# Shaping an antibody interface for archaeal translation initiation factor 5A

The target was translation initiation factor 5A from Archaeoglobus fulgidus: MKQQVEVRQLREGGYVVIDDEPCEILSISVSKPGKHGAAKARIDAIGIFDSQKRSIVQPVTAKIYVPIVERKRAQIISVTGNVAQLMDLETYETFELEVPEELKDKMEQGREVIYLESLGKRKIERMA

The starting binder was an antibody Fv: VH: EVQLVQSGAEVKKPGASVKVSCKASGYTFTDYSHHWVRQAPGQGLEWIGGIDIKLREIFYRRKFQGRVTMTADTSTSTVYMELSSLRSEDTAVYYCARDGIDYFPGFAYWGQGTLVTVSS VL: DVQVTQSPSSLSASVGDRVTITCRSSQSLLYFDGKNMLSWYLHKPGKAPQLLIYEASTRQSGVPDRFSGSGSGTDFTLTISSLQPEDFATYYCQQGKSYPLTFGQGTKVEIK

In silico complex, binder last:
């Protein structure tokens, strides 16, 4: 899910949708046209799930999408290599996600994690 | 008239959890973000995190991530902050505050504060 | 993270004095329409903080005109033109441009 806001409502460290990808805003820079145009913002962001940097330039009064970013709990069913099989604790859906390198030593069967979900994509954020 | 009314003072032991409520009135609750700020004795103001109900955005200061949970109940116009695994350094007055309307004009409205004391 | 640093940490002044407090940001707080995402608060023991100035220079409704804010980018100033007995308090600047939101360490103003 996503909602529209004006660009001027964004804050660094918040979220924005760029090219249908949910992104975290790294910086917002404002450049004013030399004439009568509306102020423009350059938004530099990084994809939450693909870690790719993106930039857009928009008038500050333009509408832009912000993603709904949800945090959910899951139980670790198994870990095989760098992949964990997880079960969502509310829906009981099972799925596989890549183990983050920083969590590799903590990922054990039966433990719980918090995962991010936005626009149909998922990743493990931290141990519960 | 905009008002933020917080739950009363709490005394907790180390390792316990505390959940502070902040009931809002006098405005359209879901149109604003709500923030939690604390002040420990002898210390300055420290932002803990914030929740935007309409955008379903929640942000925590990194040092609290993993120990803090912020929720909102739109049926009662109440925001909550729960802090777990309490330590003596979590002793502080905890404030809720409302952010401004369109841009970030600052926190114009504050709750009265909730003293949380963590002691053996 | 964006750091904001106040100076001085404390000061003593007499009623009627002009008081100046500075706030320096580690990054520019300039934002849309020439506005700066910097707020000033007054905080007294036992009371909630009170917003004085937002957008660096805009006085919040109900705040006396002896309080004024100035500055842009990284350097900001709160001025109390004629200190009153009720102005004994700790003052904080706060940036609102970037999460996490951050406050300065505070400036304690003591009335002689």

The site included a short helix (V7 to Q9), a loop carrying R11 and E12, and strand surfaces around Q3, Y15, V30 and P67. Below, HC and LC mark the binder's heavy and light chains, each numbered sequentially, and unprefixed residues belong to the target. All structures, and all verdicts on whether binding rose, fell or held, came from computation rather than measurement.

## The HC loops and the R11 contacts

The first candidate combined HC R56G, HC F104L and LC Q60A, and ranked lower than the start, which remained the working design. HC R56 had rested against I68, whereas glycine only grazed that area. HC L104 kept phenylalanine's contact with R11 but not Q9, and LC 60 made no stable contact either way. Reduced packing may have been the cost.

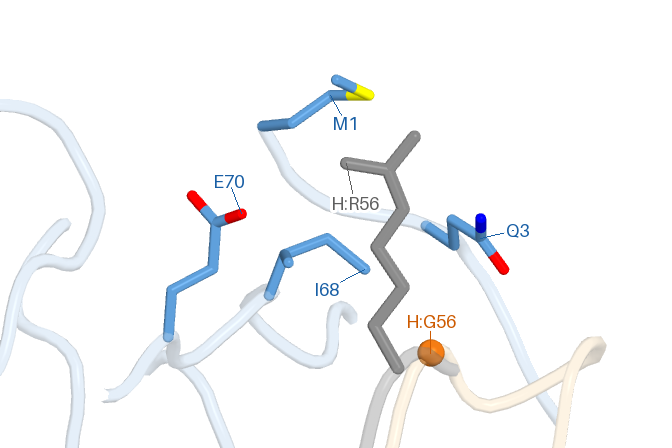
HC R56G near target M1, Q3, I68 and E70, with the old side chain gray, the new orange and target residues blue. These views use one predicted model apiece and draw its polar contacts as dashes; only those that persist from model to model count as bonds in the text.

Pairing HC F104L with LC G96D was computed to be strongly unfavorable. HC F104 had lain against Q9 and R11, while the LC G96 backbone hydrogen-bonded to R11. No reliable bound structure emerged, so contacts could not explain the drop.

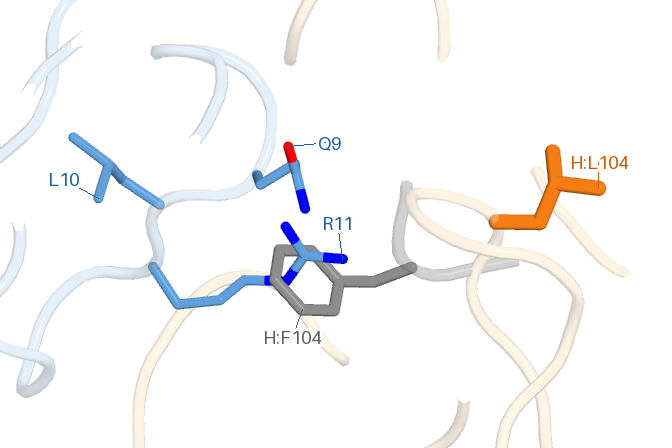
HC F104L with target Q9, L10 and R11.

## The LC loops and their HC neighbors

HC I58Y, LC F32M and LC S98D together ranked far lower. Originally, HC I58 brushed R71, LC F32 covered R8 and a hydrophobic patch (V7, I28, V30, A41, V60), and LC S98 hydrogen-bonded to E12. The new arrangement was uncertain, but losing the ring or placing an acid beside E12 could have hurt.

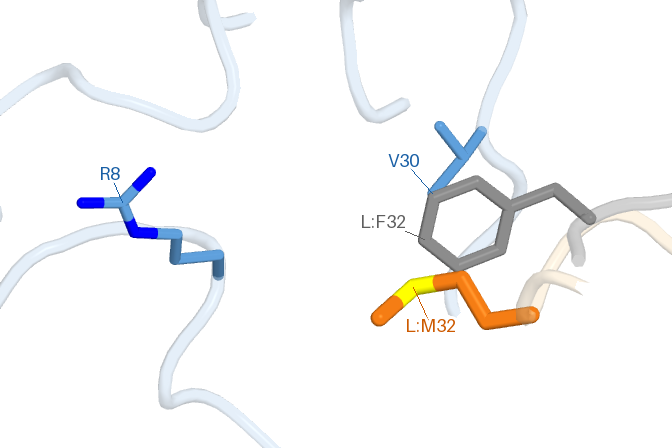
LC F32M near target R8 and V30, with the old binder overlaid on the new pose.

A candidate carrying HC S33G, HC D102G and LC L101F also ranked far lower. HC S33 had lacked a stable contact, HC D102 had skimmed Q9, and LC L101 had pressed against R11. A bulkier ring may have crowded R11, or the glycines loosened their loops, though the model was too uncertain to tell.

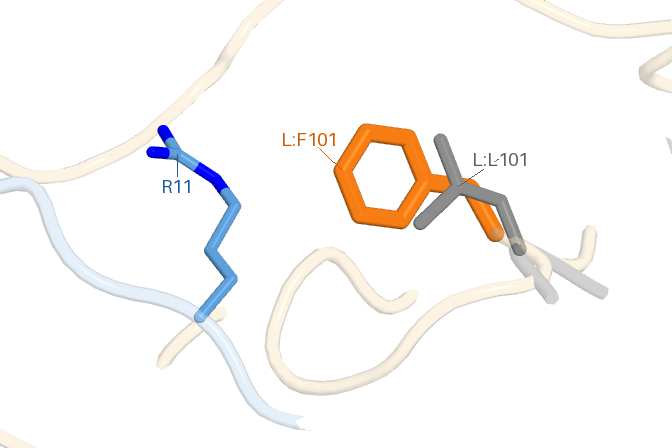
LC L101F beside target R11.

The replacements HC H35Q and LC S98Y were computed to be highly unfavorable. The histidine had only grazed R11, while the serine bonded to E12. Tyrosine holds its hydroxyl much farther out and may not have reproduced that bond, but no dependable pose showed this.

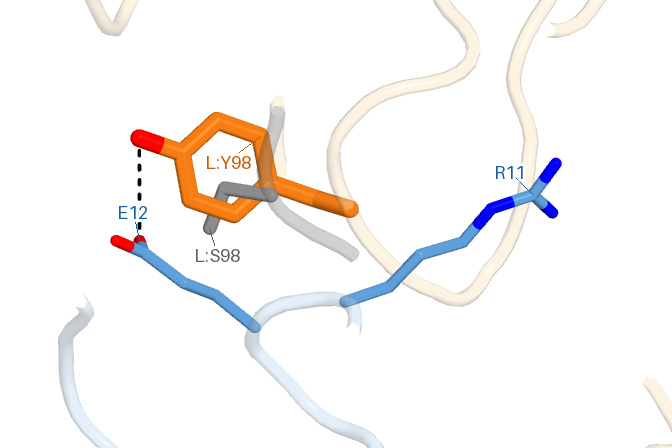
LC S98Y with target R11 and E12.

With HC F59W and HC D102N, the antibody ranked much lower. HC F59 had lain across G13, G14 and Y15, where the glycines expose backbone for a flat ring to cover; HC D102 had been peripheral. Tryptophan was perhaps too large, though the complex could not be placed reliably.

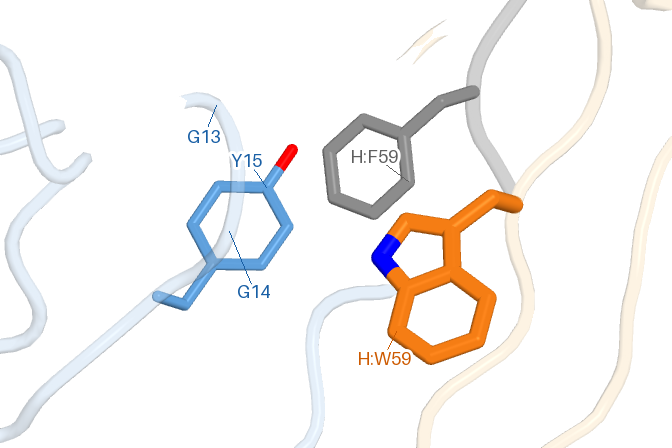
HC F59W with target G13, G14 and Y15.

LC K97D plus LC S98Y ranked far below the working design. Both original residues had engaged E12, the lysine through packing, a backbone hydrogen bond and a salt bridge. The new pose was doubtful, but reversing the charge plausibly turned attraction into repulsion.

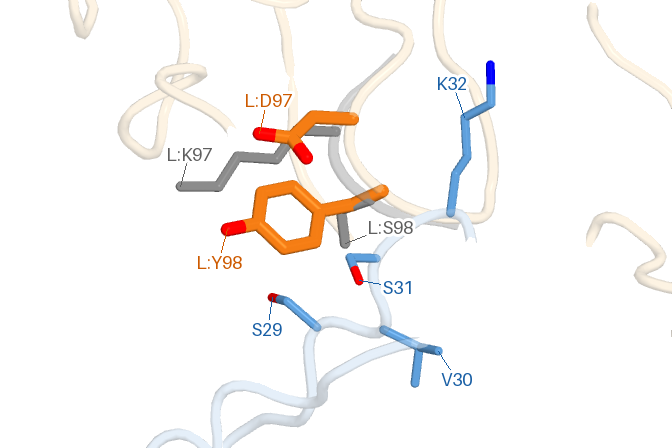
LC S98Y and LC K97D near target S29, V30, S31 and K32, with the old binder overlaid on the new pose.

Combining HC R56L, LC G96D and LC S98Y was computed to be very unfavorable. These positions had contacted I68, R11 and E12, respectively, and their new contacts could not be trusted. Every candidate containing LC S98Y fared badly, although that replacement was never tested alone.

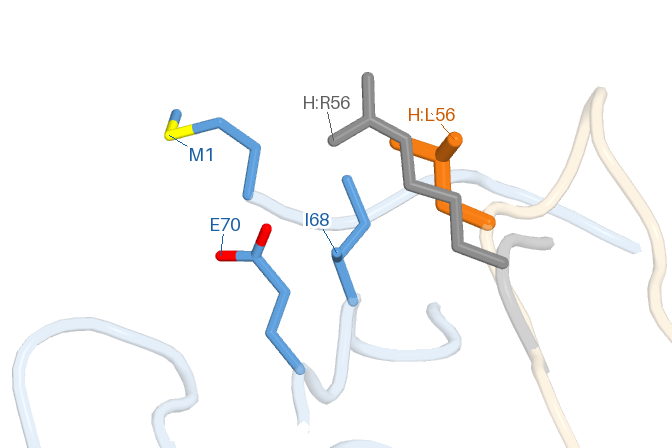
HC R56L near target M1, I68 and E70.

HC R56G with LC F32S ranked far lower. The replacements removed the arginine that lay on I68 and the ring that covered the patch around V30, and no convincing complex resulted. A small, polar serine probably could not bury that greasy surface.

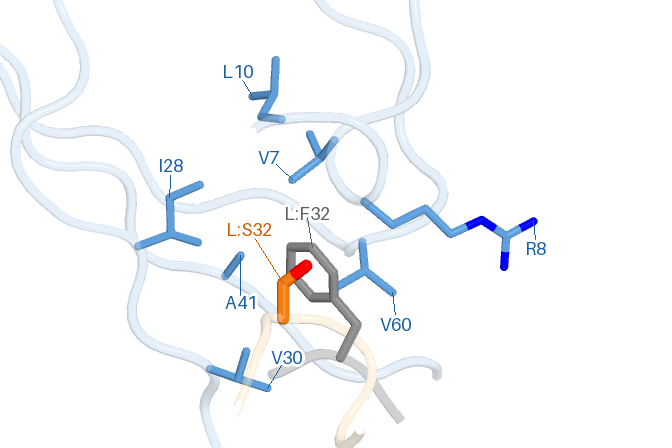
LC F32S with target V7, R8, L10, I28, V30, A41 and V60.

## The P67 backbone and the R11 loop

HC E57N, HC F104L and LC G96D together ranked higher and became the working design. HC N57 kept glutamate's packing on Y15 and added hydrogen bonds to the backbone of P67 and V69. An amide can both donate and accept such bonds, whereas a carboxylate only accepts. LC D96 retained the backbone bond to R11 and added a salt bridge to it.

Meanwhile, HC L104 lost steady contact, HC D99 gave up its salt bridge to R11, and HC Y103 shifted from R8 to Q9. Because the other two replacements had ranked far lower as a pair, HC E57N made the difference in this background, probably through its backbone bonds.

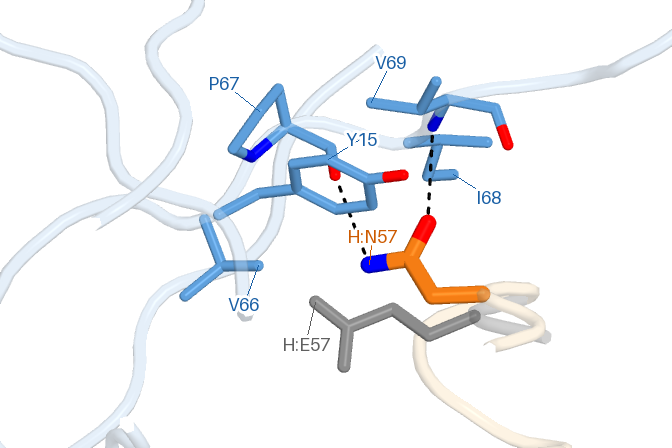
HC E57N with target Y15, V66, P67, I68 and V69.

Adding HC Y103L, LC Y31D and LC K97Y was computed to be strongly unfavorable. HC Y103 had contacted Q9 and R11, LC Y31 had bonded to the L10 backbone and leaned on I28, and LC K97 had paired backbones with E12. Losing both existing tyrosines may have stripped away useful packing, but the resulting geometry was unreliable.

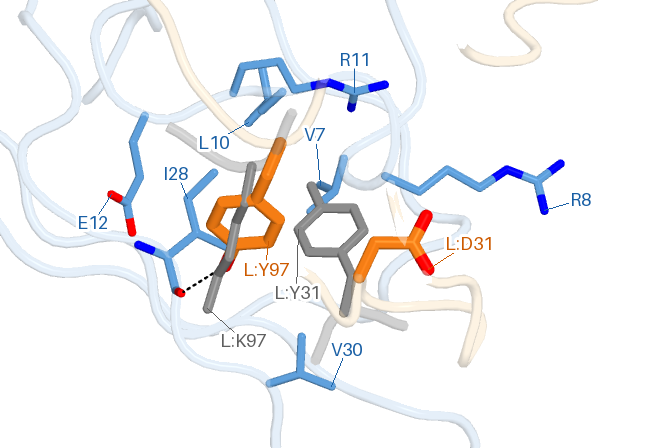
LC Y31D and LC K97Y with target V7, R8, L10, R11, E12, I28 and V30.

## The margins of CDR-H3

HC I101D and HC D102G ranked slightly higher and were carried forward. Neither position held a stable target contact before or after. Elsewhere, LC D33 gained packing on V60 and LC K97 on E12, so the small benefit was presumably indirect.

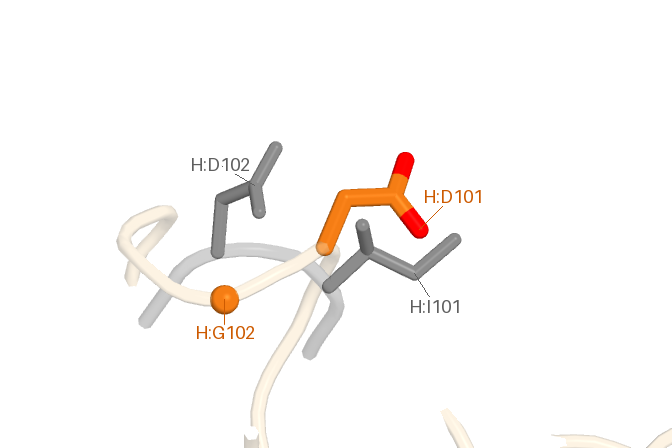
HC D102G and HC I101D, with no target residue close enough to draw.

The pair HC I53P and HC P105S was computed to be favorable and joined the working design. HC P105 had brushed R11, and neither new residue engaged the target steadily. However, HC L104 and LC L101 now packed against R11, and LC Y99 hydrogen-bonded to it. LC D33 left V60, and LC K97 lost its packing and salt bridge with E12. Proline restricts backbone shape, so adding one and removing another may have resettled the loops around R11.

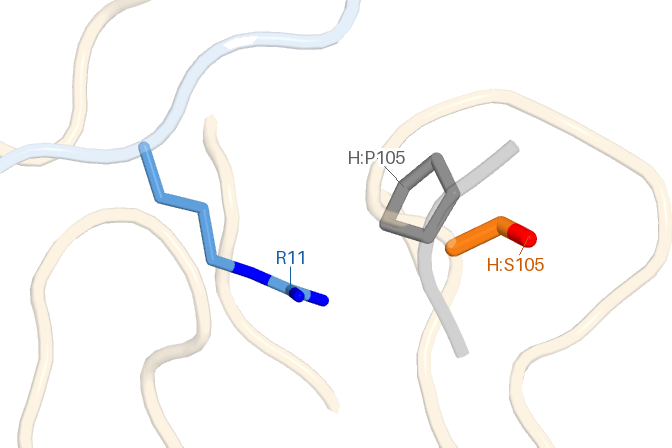
HC P105S near target R11.

## CDR-H2 and the target helix

HC N57Q with the reversion HC L104F ranked lower. Glutamine kept the bond to P67 but lost the V69 bond and Y15 packing, while phenylalanine touched R11 as leucine had. LC F32 also slipped off V30. Glutamine's extra methylene likely put its amide out of register, and a restored salt bridge between LC K97 and E12 did not rescue the candidate.

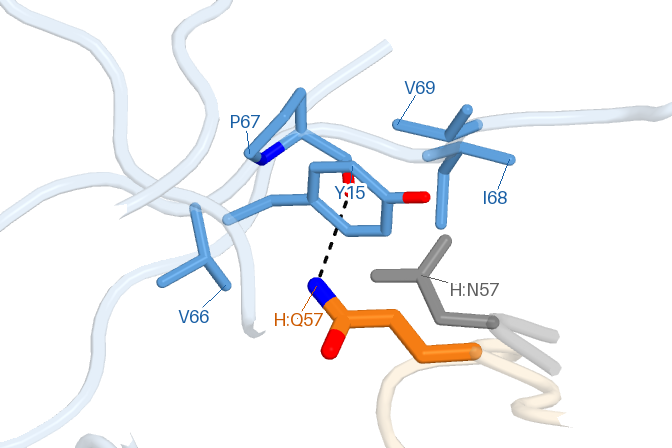
HC N57Q with target Y15, V66, P67, I68 and V69.

Together, HC L104Y and LC D33E were computed to be unfavorable. Tyrosine traded leucine's R11 packing for a hydrogen bond to the R8 backbone, and the previously unengaged LC 33 formed a salt bridge with R8. But R11 also lost its hydrogen bond with LC Y99 and its packing with LC L101, suggesting that enclosing R11 mattered more than new polar contacts at R8.

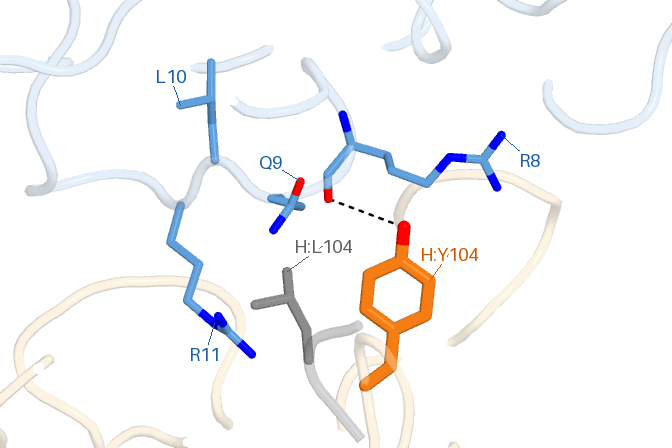
HC L104Y with target R8, Q9, L10 and R11.

A candidate with HC F59N and LC G34V ranked far lower. Asparagine hardly reached the G14 and Y15 surface that phenylalanine had covered, while LC 34 still made no stable contact. Nearby, HC N57 lost Y15 and its P67 bond, and HC L55 left Q3. The ring may therefore have helped seat the whole loop.

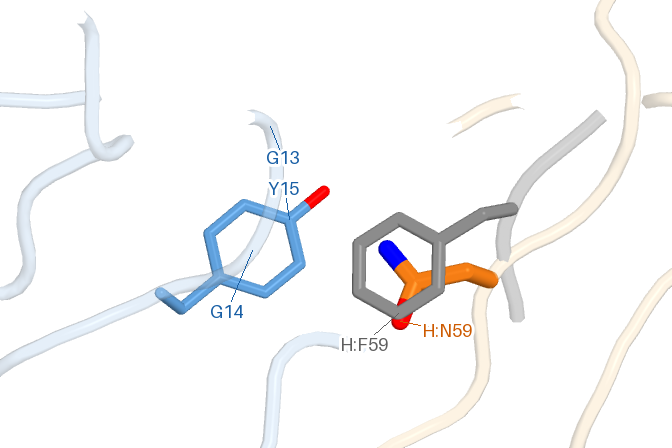
HC F59N with target G13, G14 and Y15.

## What the target wanted

The best design carried HC I53P, HC E57N, HC I101D, HC D102G, HC F104L, HC P105S and LC G96D. It ranked far higher than the start, with a moderately confident predicted interface.

Its sequence was: VH: EVQLVQSGAEVKKPGASVKVSCKASGYTFTDYSHHWVRQAPGQGLEWIGGIDPKLRNIFYRRKFQGRVTMTADTSTSTVYMELSSLRSEDTAVYYCARDGDGYLSGFAYWGQGTLVTVSS VL: DVQVTQSPSSLSASVGDRVTITCRSSQSLLYFDGKNMLSWYLHKPGKAPQLLIYEASTRQSGVPDRFSGSGSGTDFTLTISSLQPEDFATYYCQQDKSYPLTFGQGTKVEIK

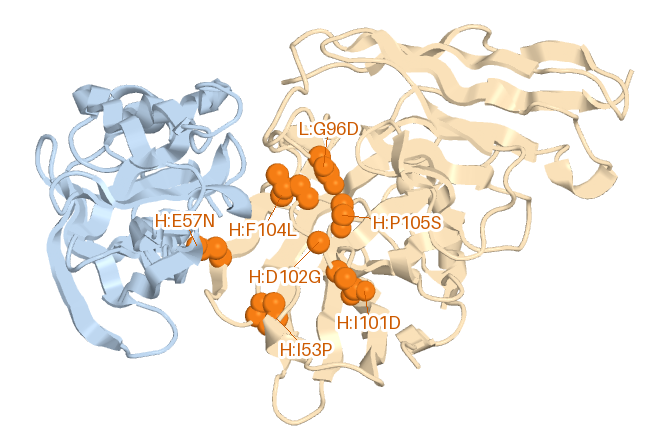
The final complex, with the target pale blue, the binder pale orange and side chains differing from the start as orange spheres.

On the strand surface, the predictions favored a short amide at HC 57, bonding to the P67 and V69 backbone, and phenylalanine at HC 59 over G14 and Y15. They also favored surrounding R11 with HC L104, LC Y99, LC L101 and the backbone of LC D96, whose salt bridge was absent from the final model. The aromatic LC Y31 and LC F32 covered the region around R8 and V30, while backbone bonds from LC K97 and LC Y99 held E12.

Since replacements came in groups, individual warnings remained tentative. The predictions disfavored candidates with a longer amide at HC 57, tryptophan or asparagine at HC 59, lost rings at LC 31 or LC 32, or acids and tyrosines at LC 97 and LC 98 beside E12. Overall, they appeared to reward close fit and backbone hydrogen bonds more than extra salt bridges.